Researcher: The target is Ribbon-helix-helix protein CopG domain-containing protein.

Target sequence: MNDRRRARFAQYAERVNRALGLLGRFPPAAILRTLARRYRVSPRQARRYVEAAQQHPEGLPVPEATVVFTVKLPVSLARRLRALARTTGESLSSLVTRGLEDWLQRVRPGPGGGG

Starting minibinder sequence: MKGITGKQFKEALRKIYEYWETFTLYDKNGNVLLYAIVEEDGVELMSADLKKEFFVPREENESFLEKVKKAIEEILQ

Backbone model:
């Protein structure tokens, strides 16, 4: 998996969402000057953020940052995970993330226990 | 400073210095006096007609507040 691509999209999404928060509140020229200065980008790139914000009034999802998390697993379990990833075409990271999120929700369903 | 009360001026400074809040300052008739766009690295201050623009880099000291005050005074002059 390419973590640099994920980080670049997260940065892009954050900048588009910032532009969105300024739209309708400030003149376009003020928005462009602010974005270009803040992010050290060309006026053309700042315009791209504004145009993307106009196309996405709901905002863009900002991918969460990832970390390397290392554990020891029984050999048979590790083999089953790798086989499943190969069969489905899903990355190991994605498979493990979904599995852990599902399990953690069942173990710790949140404040007030659904209440 | 034309079109702003001392209370409005102090509140504008407070929004920028204490809250790091982006806002538009209006006169009593609803006309724009200035735009304040706060970013992580400082505050952009612009007159309503965009002919006056100041960027004050973020500082956690009284020098920042004085620079912001001077910029607002220049815009509203």
């Amino acid at each position: 998996m390419n973590d640099r691509r994920r980080a670049r999209f997260a940065q892009y999404a954050e900048r588009v969402n910032r532009a969105l928060g300024l739209l309708g509140r400030f003149p376009p020229a003020a928005i462009l000057r602010t974005l270009a200065r803040r992010y050290r980008v060309s006026p053309r790139q700042a315009r791209r953020y504004v145009e993307a914000a106009q196309q996405h009034p709901e905002g863009l999802p900002v991918p969460e940052a990832t970390v390397v998390f290392t554990v020891k697993l029984p050999v048979s379990l590790a083999r089953r995970l790798r086989a499943l990833a190969r069969t489905t075409g899903e990355s190991l990271s994605s498979l493990v993330t979904r599995g852990l999120e599902d399990w953690l929700q069942r173990v710790r369903p949140g404040p007030g226990g659904g209440g | 400073m034309k079109g702003i009360t001392g209370k409005q001026f102090k509140e504008a400074l407070r929004k920028i210095y204490e809250y790091w809040e982006t806002f538009t300052l209006y006169d009593k008739n609803g006309n724009v006096l200035l735009y304040a766009i706060v970013e992580e690295d400082g505050v952009e201050l612009m007159s309503a007609d965009l002919k006056k623009e100041f960027f004050v880099p973020r500082e956690e000291n009284e020098s920042f507040l004085e620079k912001v005050k001077k910029a607002i005074e220049e815009i509203l002059q």

All structures and outcomes here are computed predictions, and none comes from measurement.

Is complex formation favoured or disfavoured by Leu50Tyr in the binder?

Modeller: Disfavoured, according to the prediction. Leu50 sits in a binder loop, resting against target Ala29 and making a backbone hydrogen bond to target Arg33. With tyrosine, the binder has no reliable placement on the target. The aromatic ring may be too bulky for this spot.

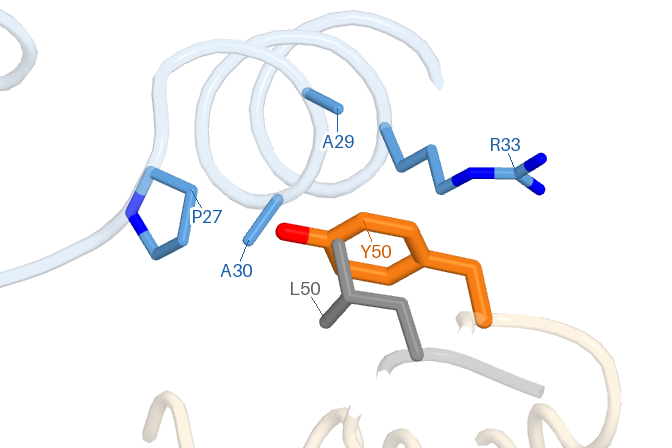
Leu50Tyr is shown with the old side chain in gray, the new one in orange, and target Pro27, Ala29, Ala30 and Arg33 in blue. In every panel, a dashed line is a polar contact in that particular model; the description keeps to bonds found in a majority of the models.

Researcher: True or false: with Ile37Ser, the binder is no longer expected to bind as well as the parent sequence, the best design so far.

Modeller: True, it is predicted to bind less well. Ile37, on the binder's second strand, nestles against target Leu22, Phe26 and Thr34. The serine candidate has no dependable docked arrangement, plausibly because a small polar group cannot cover that largely nonpolar patch.

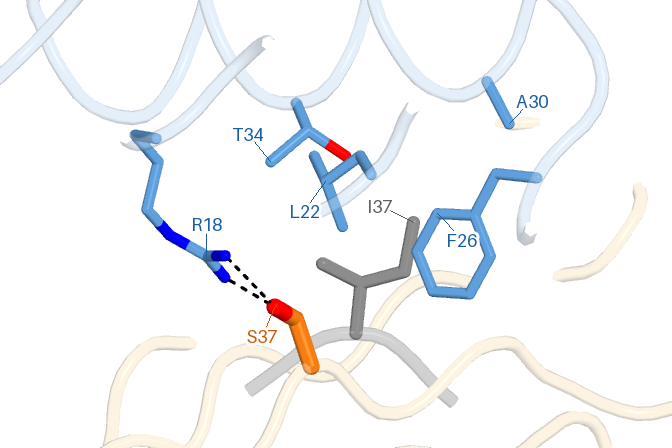
Ile37Ser is shown with target Leu22, Phe26, Ala30 and Thr34.

Researcher: How should the Thr22Ser candidate rank against the parent sequence?

Modeller: Far above it in predicted binding, so Ser22 is carried forward. Either residue in this binder loop touches target Phe26, but the serine version adds a backbone hydrogen bond to target Arg25. Binder Ile37 also reaches target Ala30. Removing threonine's methyl group may let the loop settle closer.

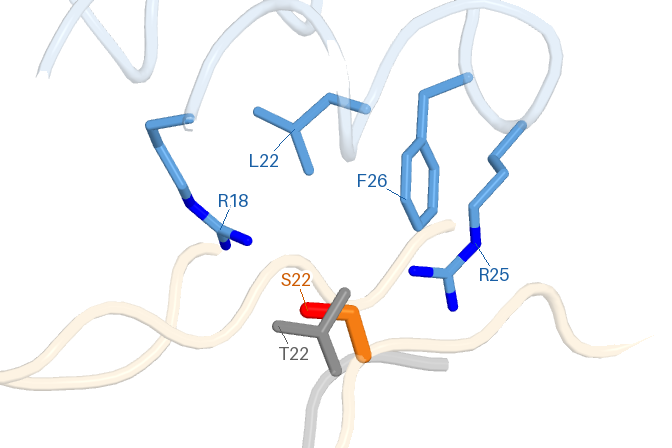
Thr22Ser is shown with target Leu22, Arg25 and Phe26.

Researcher: Is this a worse binder after Phe55Trp?

Modeller: Yes, it is predicted to bind far worse. Phe55, on the binder's fourth strand, lies against target Arg37, whereas tryptophan finds no lasting contact. Binder Glu40 loses its salt bridge to target Arg38, and binder Ile37 and Glu39 leave target Ala30 and Thr34, respectively. In this sequence, the larger ring seems to unsettle the wider interface.

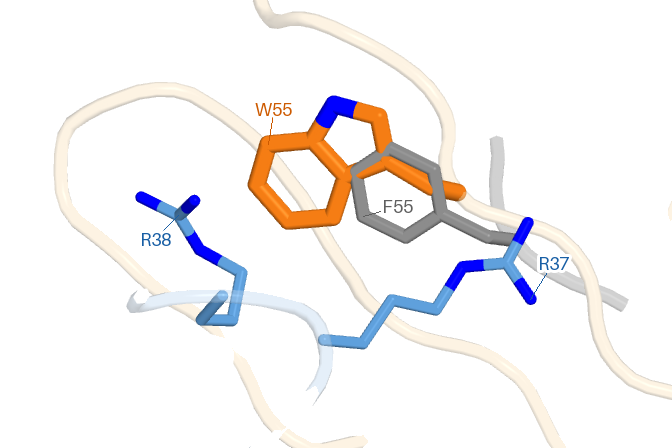
Phe55Trp is shown with target Arg37 and Arg38.

Researcher: Does Tyr35Lys/Glu40Asp favour or disfavour complex formation?

Modeller: It strongly disfavours it in the prediction. In the parent sequence, Tyr35 on the second strand covers target Phe26 and Pro27, while loop residue Glu40 pairs with target Arg38. The candidate cannot be placed with confidence. Losing an aromatic face and shortening an acidic side chain could both matter, and this pair does not separate them.

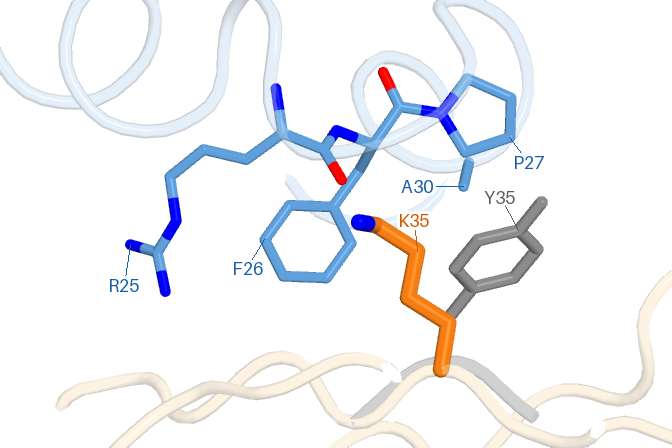
Tyr35Lys is shown laid onto the earlier design's pose, with target Arg25, Phe26, Pro27 and Ala30.

Researcher: True or false: with Glu53Pro, modelled binding falls short of the parent sequence's.

Modeller: False; it is predicted to bind about as well, and the parent sequence stays. On the binder's fourth strand, glutamate's salt bridge to target Arg33 gives way to proline resting against that arginine. Binder Leu50 also loses its backbone hydrogen bond there. These polar links appear dispensable here, or the new packing offsets their loss.

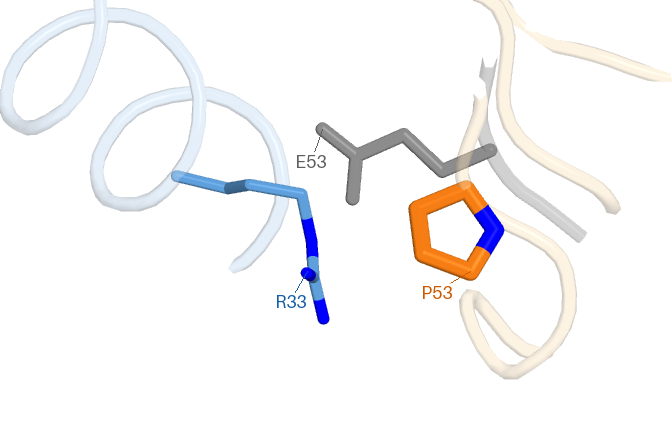
Glu53Pro is shown with target Arg33.

Researcher: Where does Glu44Asn rank against the parent sequence?

Modeller: Above it in computed binding, so Asn44 joins Ser22. This position on the binder's third strand trades packing and a salt bridge with target Arg37 for packing and a hydrogen bond with target Thr34. Binder Leu50 gains contact with target Ala30, and binder Glu53 settles against target Arg33. The shorter, neutral amide may allow a closer fit to the target helix.

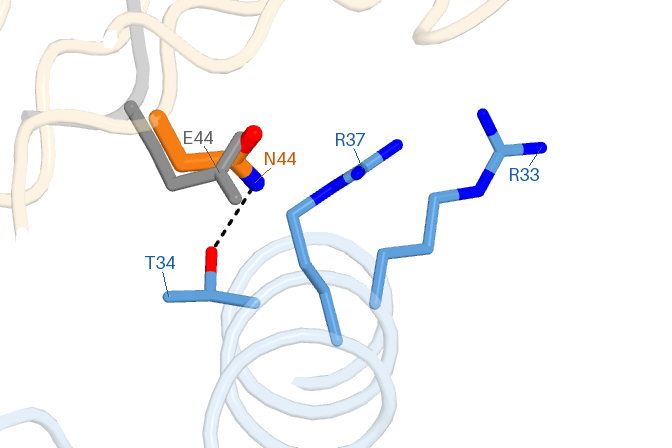
Glu44Asn is shown with target Arg33, Thr34 and Arg37.

Researcher: Does Leu50Ala make this a worse binder than the new parent sequence?

Modeller: Yes, predicted binding is much worse. The binder's leucine spans target Ala29 and Ala30 and has a backbone hydrogen bond to target Arg33, while alanine only grazes that arginine. A new hydrogen bond from binder Asn44 to target Arg37 does not compensate. Since tyrosine also fares poorly, the site seems to suit leucine's intermediate size and shape.

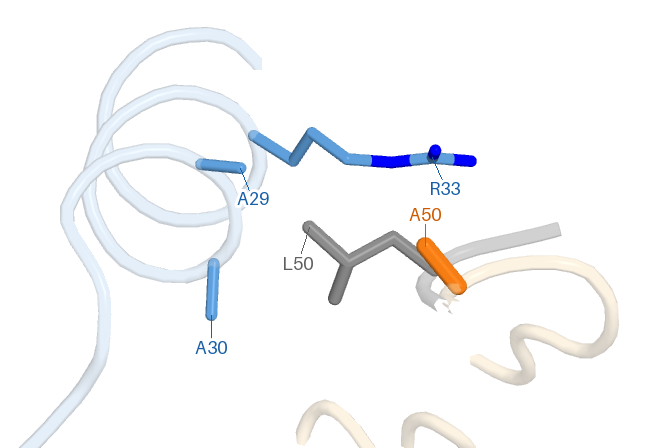
Leu50Ala is shown with target Ala29, Ala30 and Arg33.

Researcher: Is complex formation favoured or disfavoured by Asn44Trp?

Modeller: Heavily disfavoured, as modelled. Tryptophan lies against target Thr34 and Arg37 but lacks asparagine's hydrogen bond. Binder Glu39, Glu40 and Leu50 lose contacts with target Thr34, Arg38 and Ala30, respectively. A bulky ring may wedge the surfaces apart, consistent with compact asparagine also outperforming glutamate.

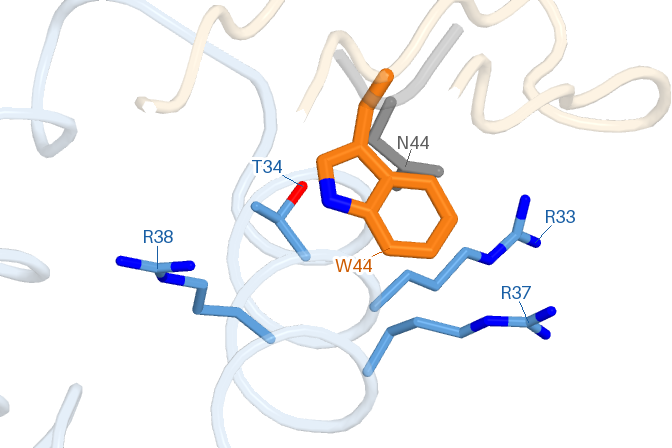
Asn44Trp is shown with target Arg33, Thr34, Arg37 and Arg38.

Researcher: True or false: with Leu50Glu/Phe55Trp, the binder no longer matches the parent sequence in predicted binding.

Modeller: True, it is expected to bind far less well. Binder Glu50 touches target Pro27, abandoning leucine's contacts with target Ala29, Ala30 and Arg33. Binder Trp55 keeps the contact with target Arg37. Gains elsewhere, including binder Ile37 against target Ile31 and binder Met46 against target Pro27, do not rescue it. A charge probably suits the alanine patch poorly, though neither replacement is isolated in this parent sequence.

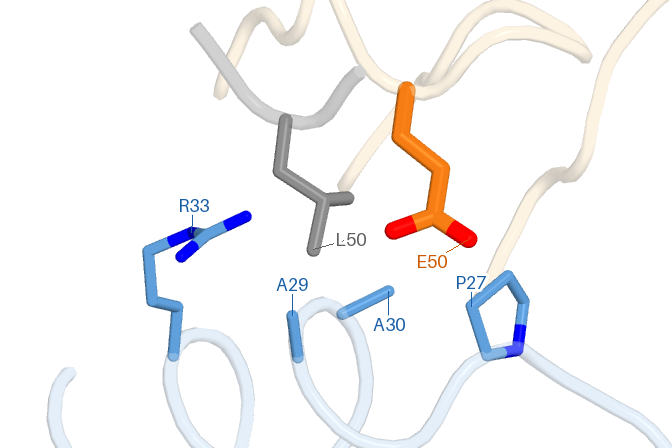
Leu50Glu is shown with target Pro27, Ala29, Ala30 and Arg33.

Researcher: How should Phe23Val/Lys69Glu be ranked?

Modeller: Roughly level with the parent sequence in predicted binding, and neither replacement is kept. Position 23, on the binder's first strand, only brushes target Phe26 as either phenylalanine or valine. Position 69, in the binder's second helix, has no persistent target contact with either charge. Both seem peripheral to recognition.

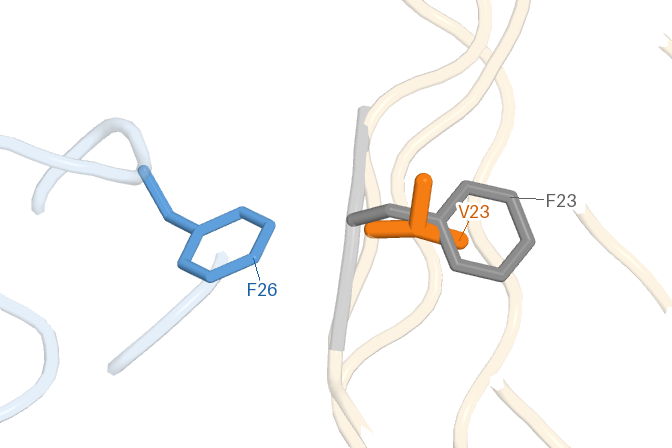
Phe23Val is shown with target Phe26.

Researcher: Is this a worse binder after Trp20Pro/Phe55Trp?

Modeller: No, it is predicted to bind better, and both replacements enter the parent sequence. Binder loop position 20 makes no sustained target contact before or after. Binder Trp55 covers target Arg37 and Arg38, where phenylalanine meets only the former; a broad ring can lie well against arginine's flat, charged end. Binder Ile37 gains target Ile31, and binder Glu53 forms a salt bridge with target Arg37. Meanwhile, binder Glu39 leaves target Thr34, and binder Glu40 loses its bridge to target Arg38.

Neither replacement can take the credit alone. Phe55Trp fares very poorly in the earlier candidates, so its effect may depend on the surrounding sequence. Proline might reshape its loop, but the contacts do not reveal its role.

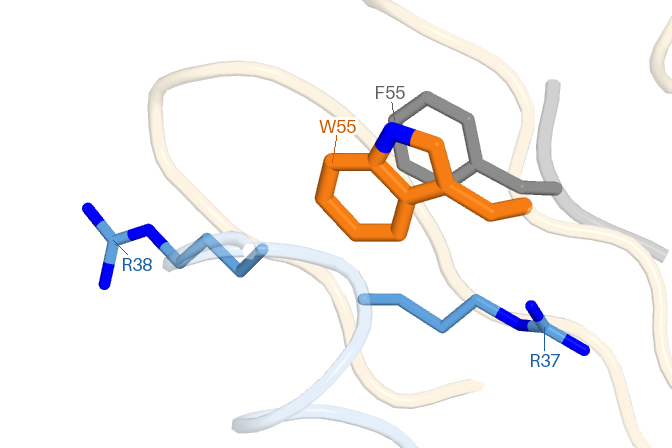
Phe55Trp is shown beside target Arg37 and Arg38.

Researcher: Does Ile37Leu favour or disfavour the complex?

Modeller: It disfavours it in the prediction. Leucine retains target Phe26, Ala30, Ile31 and Thr34 but misses target Leu22, and binder Leu50 comes away from target Ala29 and Ala30. Binder Glu39 and Glu40 recover their earlier contacts, without making up the difference. Taken with the serine result, this suggests that both nonpolar bulk and isoleucine's branching matter.

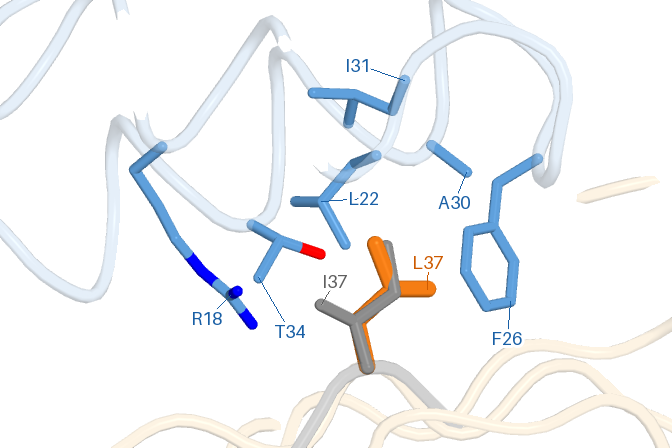
Ile37Leu is shown with target Leu22, Phe26, Ala30, Ile31 and Thr34.

Researcher: True or false: Glu39Gln leaves expected binding below that of the parent sequence.

Modeller: True, predicted binding is far weaker. Glu39, on the binder's second strand, lies against target Arg18 and Arg38 and forms salt bridges with them. Glutamine touches and hydrogen-bonds to target Arg38 alone. Binder Val38 loses its backbone hydrogen bond to target Arg18, and binder Ile37 loses target Ile31. Because the side chains are similar in size, the missing negative charge is the likely cause.

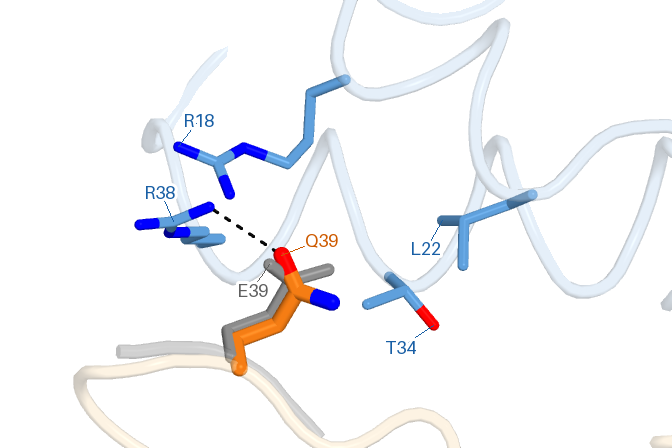
Glu39Gln is shown with target Arg18, Leu22, Thr34 and Arg38.

Researcher: Where does Glu40Asp alone rank?

Modeller: About level with the parent sequence in computed binding, and it is not retained. Either acid in this binder loop only skims target Arg38, and the loss of binder Ile37's contact with target Ile31 has little apparent cost. This hints that Tyr35Lys drives the earlier pair's decline, although Glu40 still has its salt bridge in that earlier parent sequence.

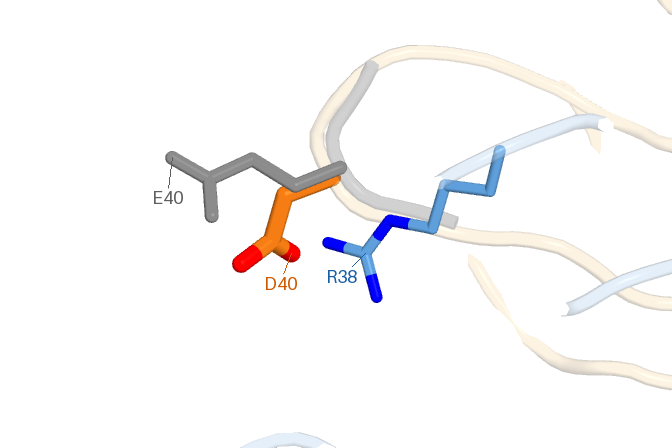
Glu40Asp is shown with target Arg38.

Researcher: Is the binder worse after Thr24Ser?

Modeller: No, it is predicted to bind about the same, so the parent sequence stands. Threonine on the binder's first strand lightly touches target Arg25 and Phe26, and serine just grazes the latter. Unlike at binder position 22, removing a methyl group seems to matter little at this edge of the interface.

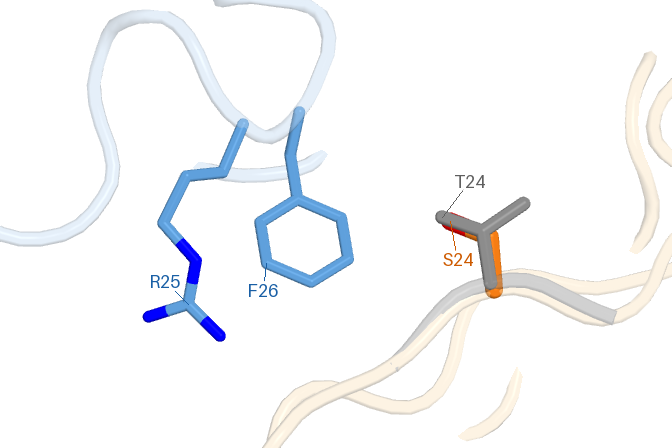
Thr24Ser is shown with target Arg25 and Phe26.

Researcher: Which design is best overall?

Modeller: The one carrying Trp20Pro/Thr22Ser/Glu44Asn/Phe55Trp. It is predicted to bind far better than the starting design, with a confidently modelled interface.

Final sequence: MKGITGKQFKEALRKIYEYPESFTLYDKNGNVLLYAIVEEDGVNLMSADLKKEFWVPREENESFLEKVKKAIEEILQ

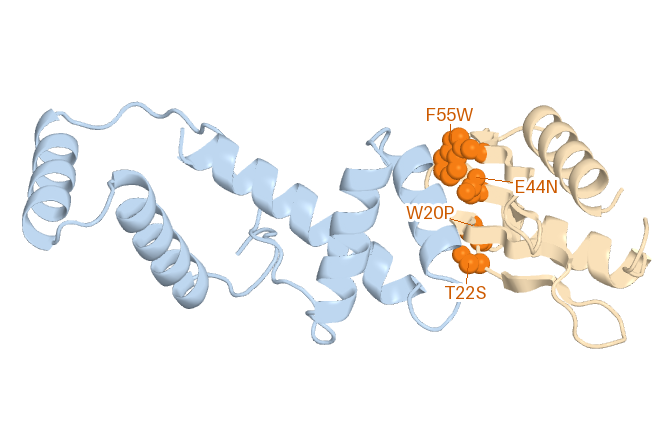
The whole final complex is shown with the target in pale blue, the binder in pale orange, and side chains that differ from the start as orange spheres.

Researcher: What does this target want from a binder?

Modeller: The predictions favour closely fitted cover for its nonpolar surface. Binder Ile37 sits among target Leu22, Phe26, Ala30, Ile31 and Thr34, binder Tyr35 offers a ring to target Phe26 and Pro27, and binder Leu50, alongside Met46, covers the target's alanine patch. Small polar residues are preferred at binder positions 22 and 44: serine by target Arg25 and asparagine by target Thr34.

For the target's other arginines, the predictions favour acidic partners, most clearly binder Glu39 between target Arg18 and Arg38, beside the backbone hydrogen bond from binder Val38. Binder Asp41 and Glu53 also form salt bridges, though the first is untested and the second appears replaceable in an earlier parent sequence. Binder Trp55 over target Arg37 and Arg38 is supported only in the sequence that also has Pro20, Asn44 and Leu50.

On the binder, the predictions argue against neutralising position 39, putting a bulky ring at 44, shrinking or rebranching Ile37, or exchanging Leu50 for a tiny, aromatic or acidic side chain.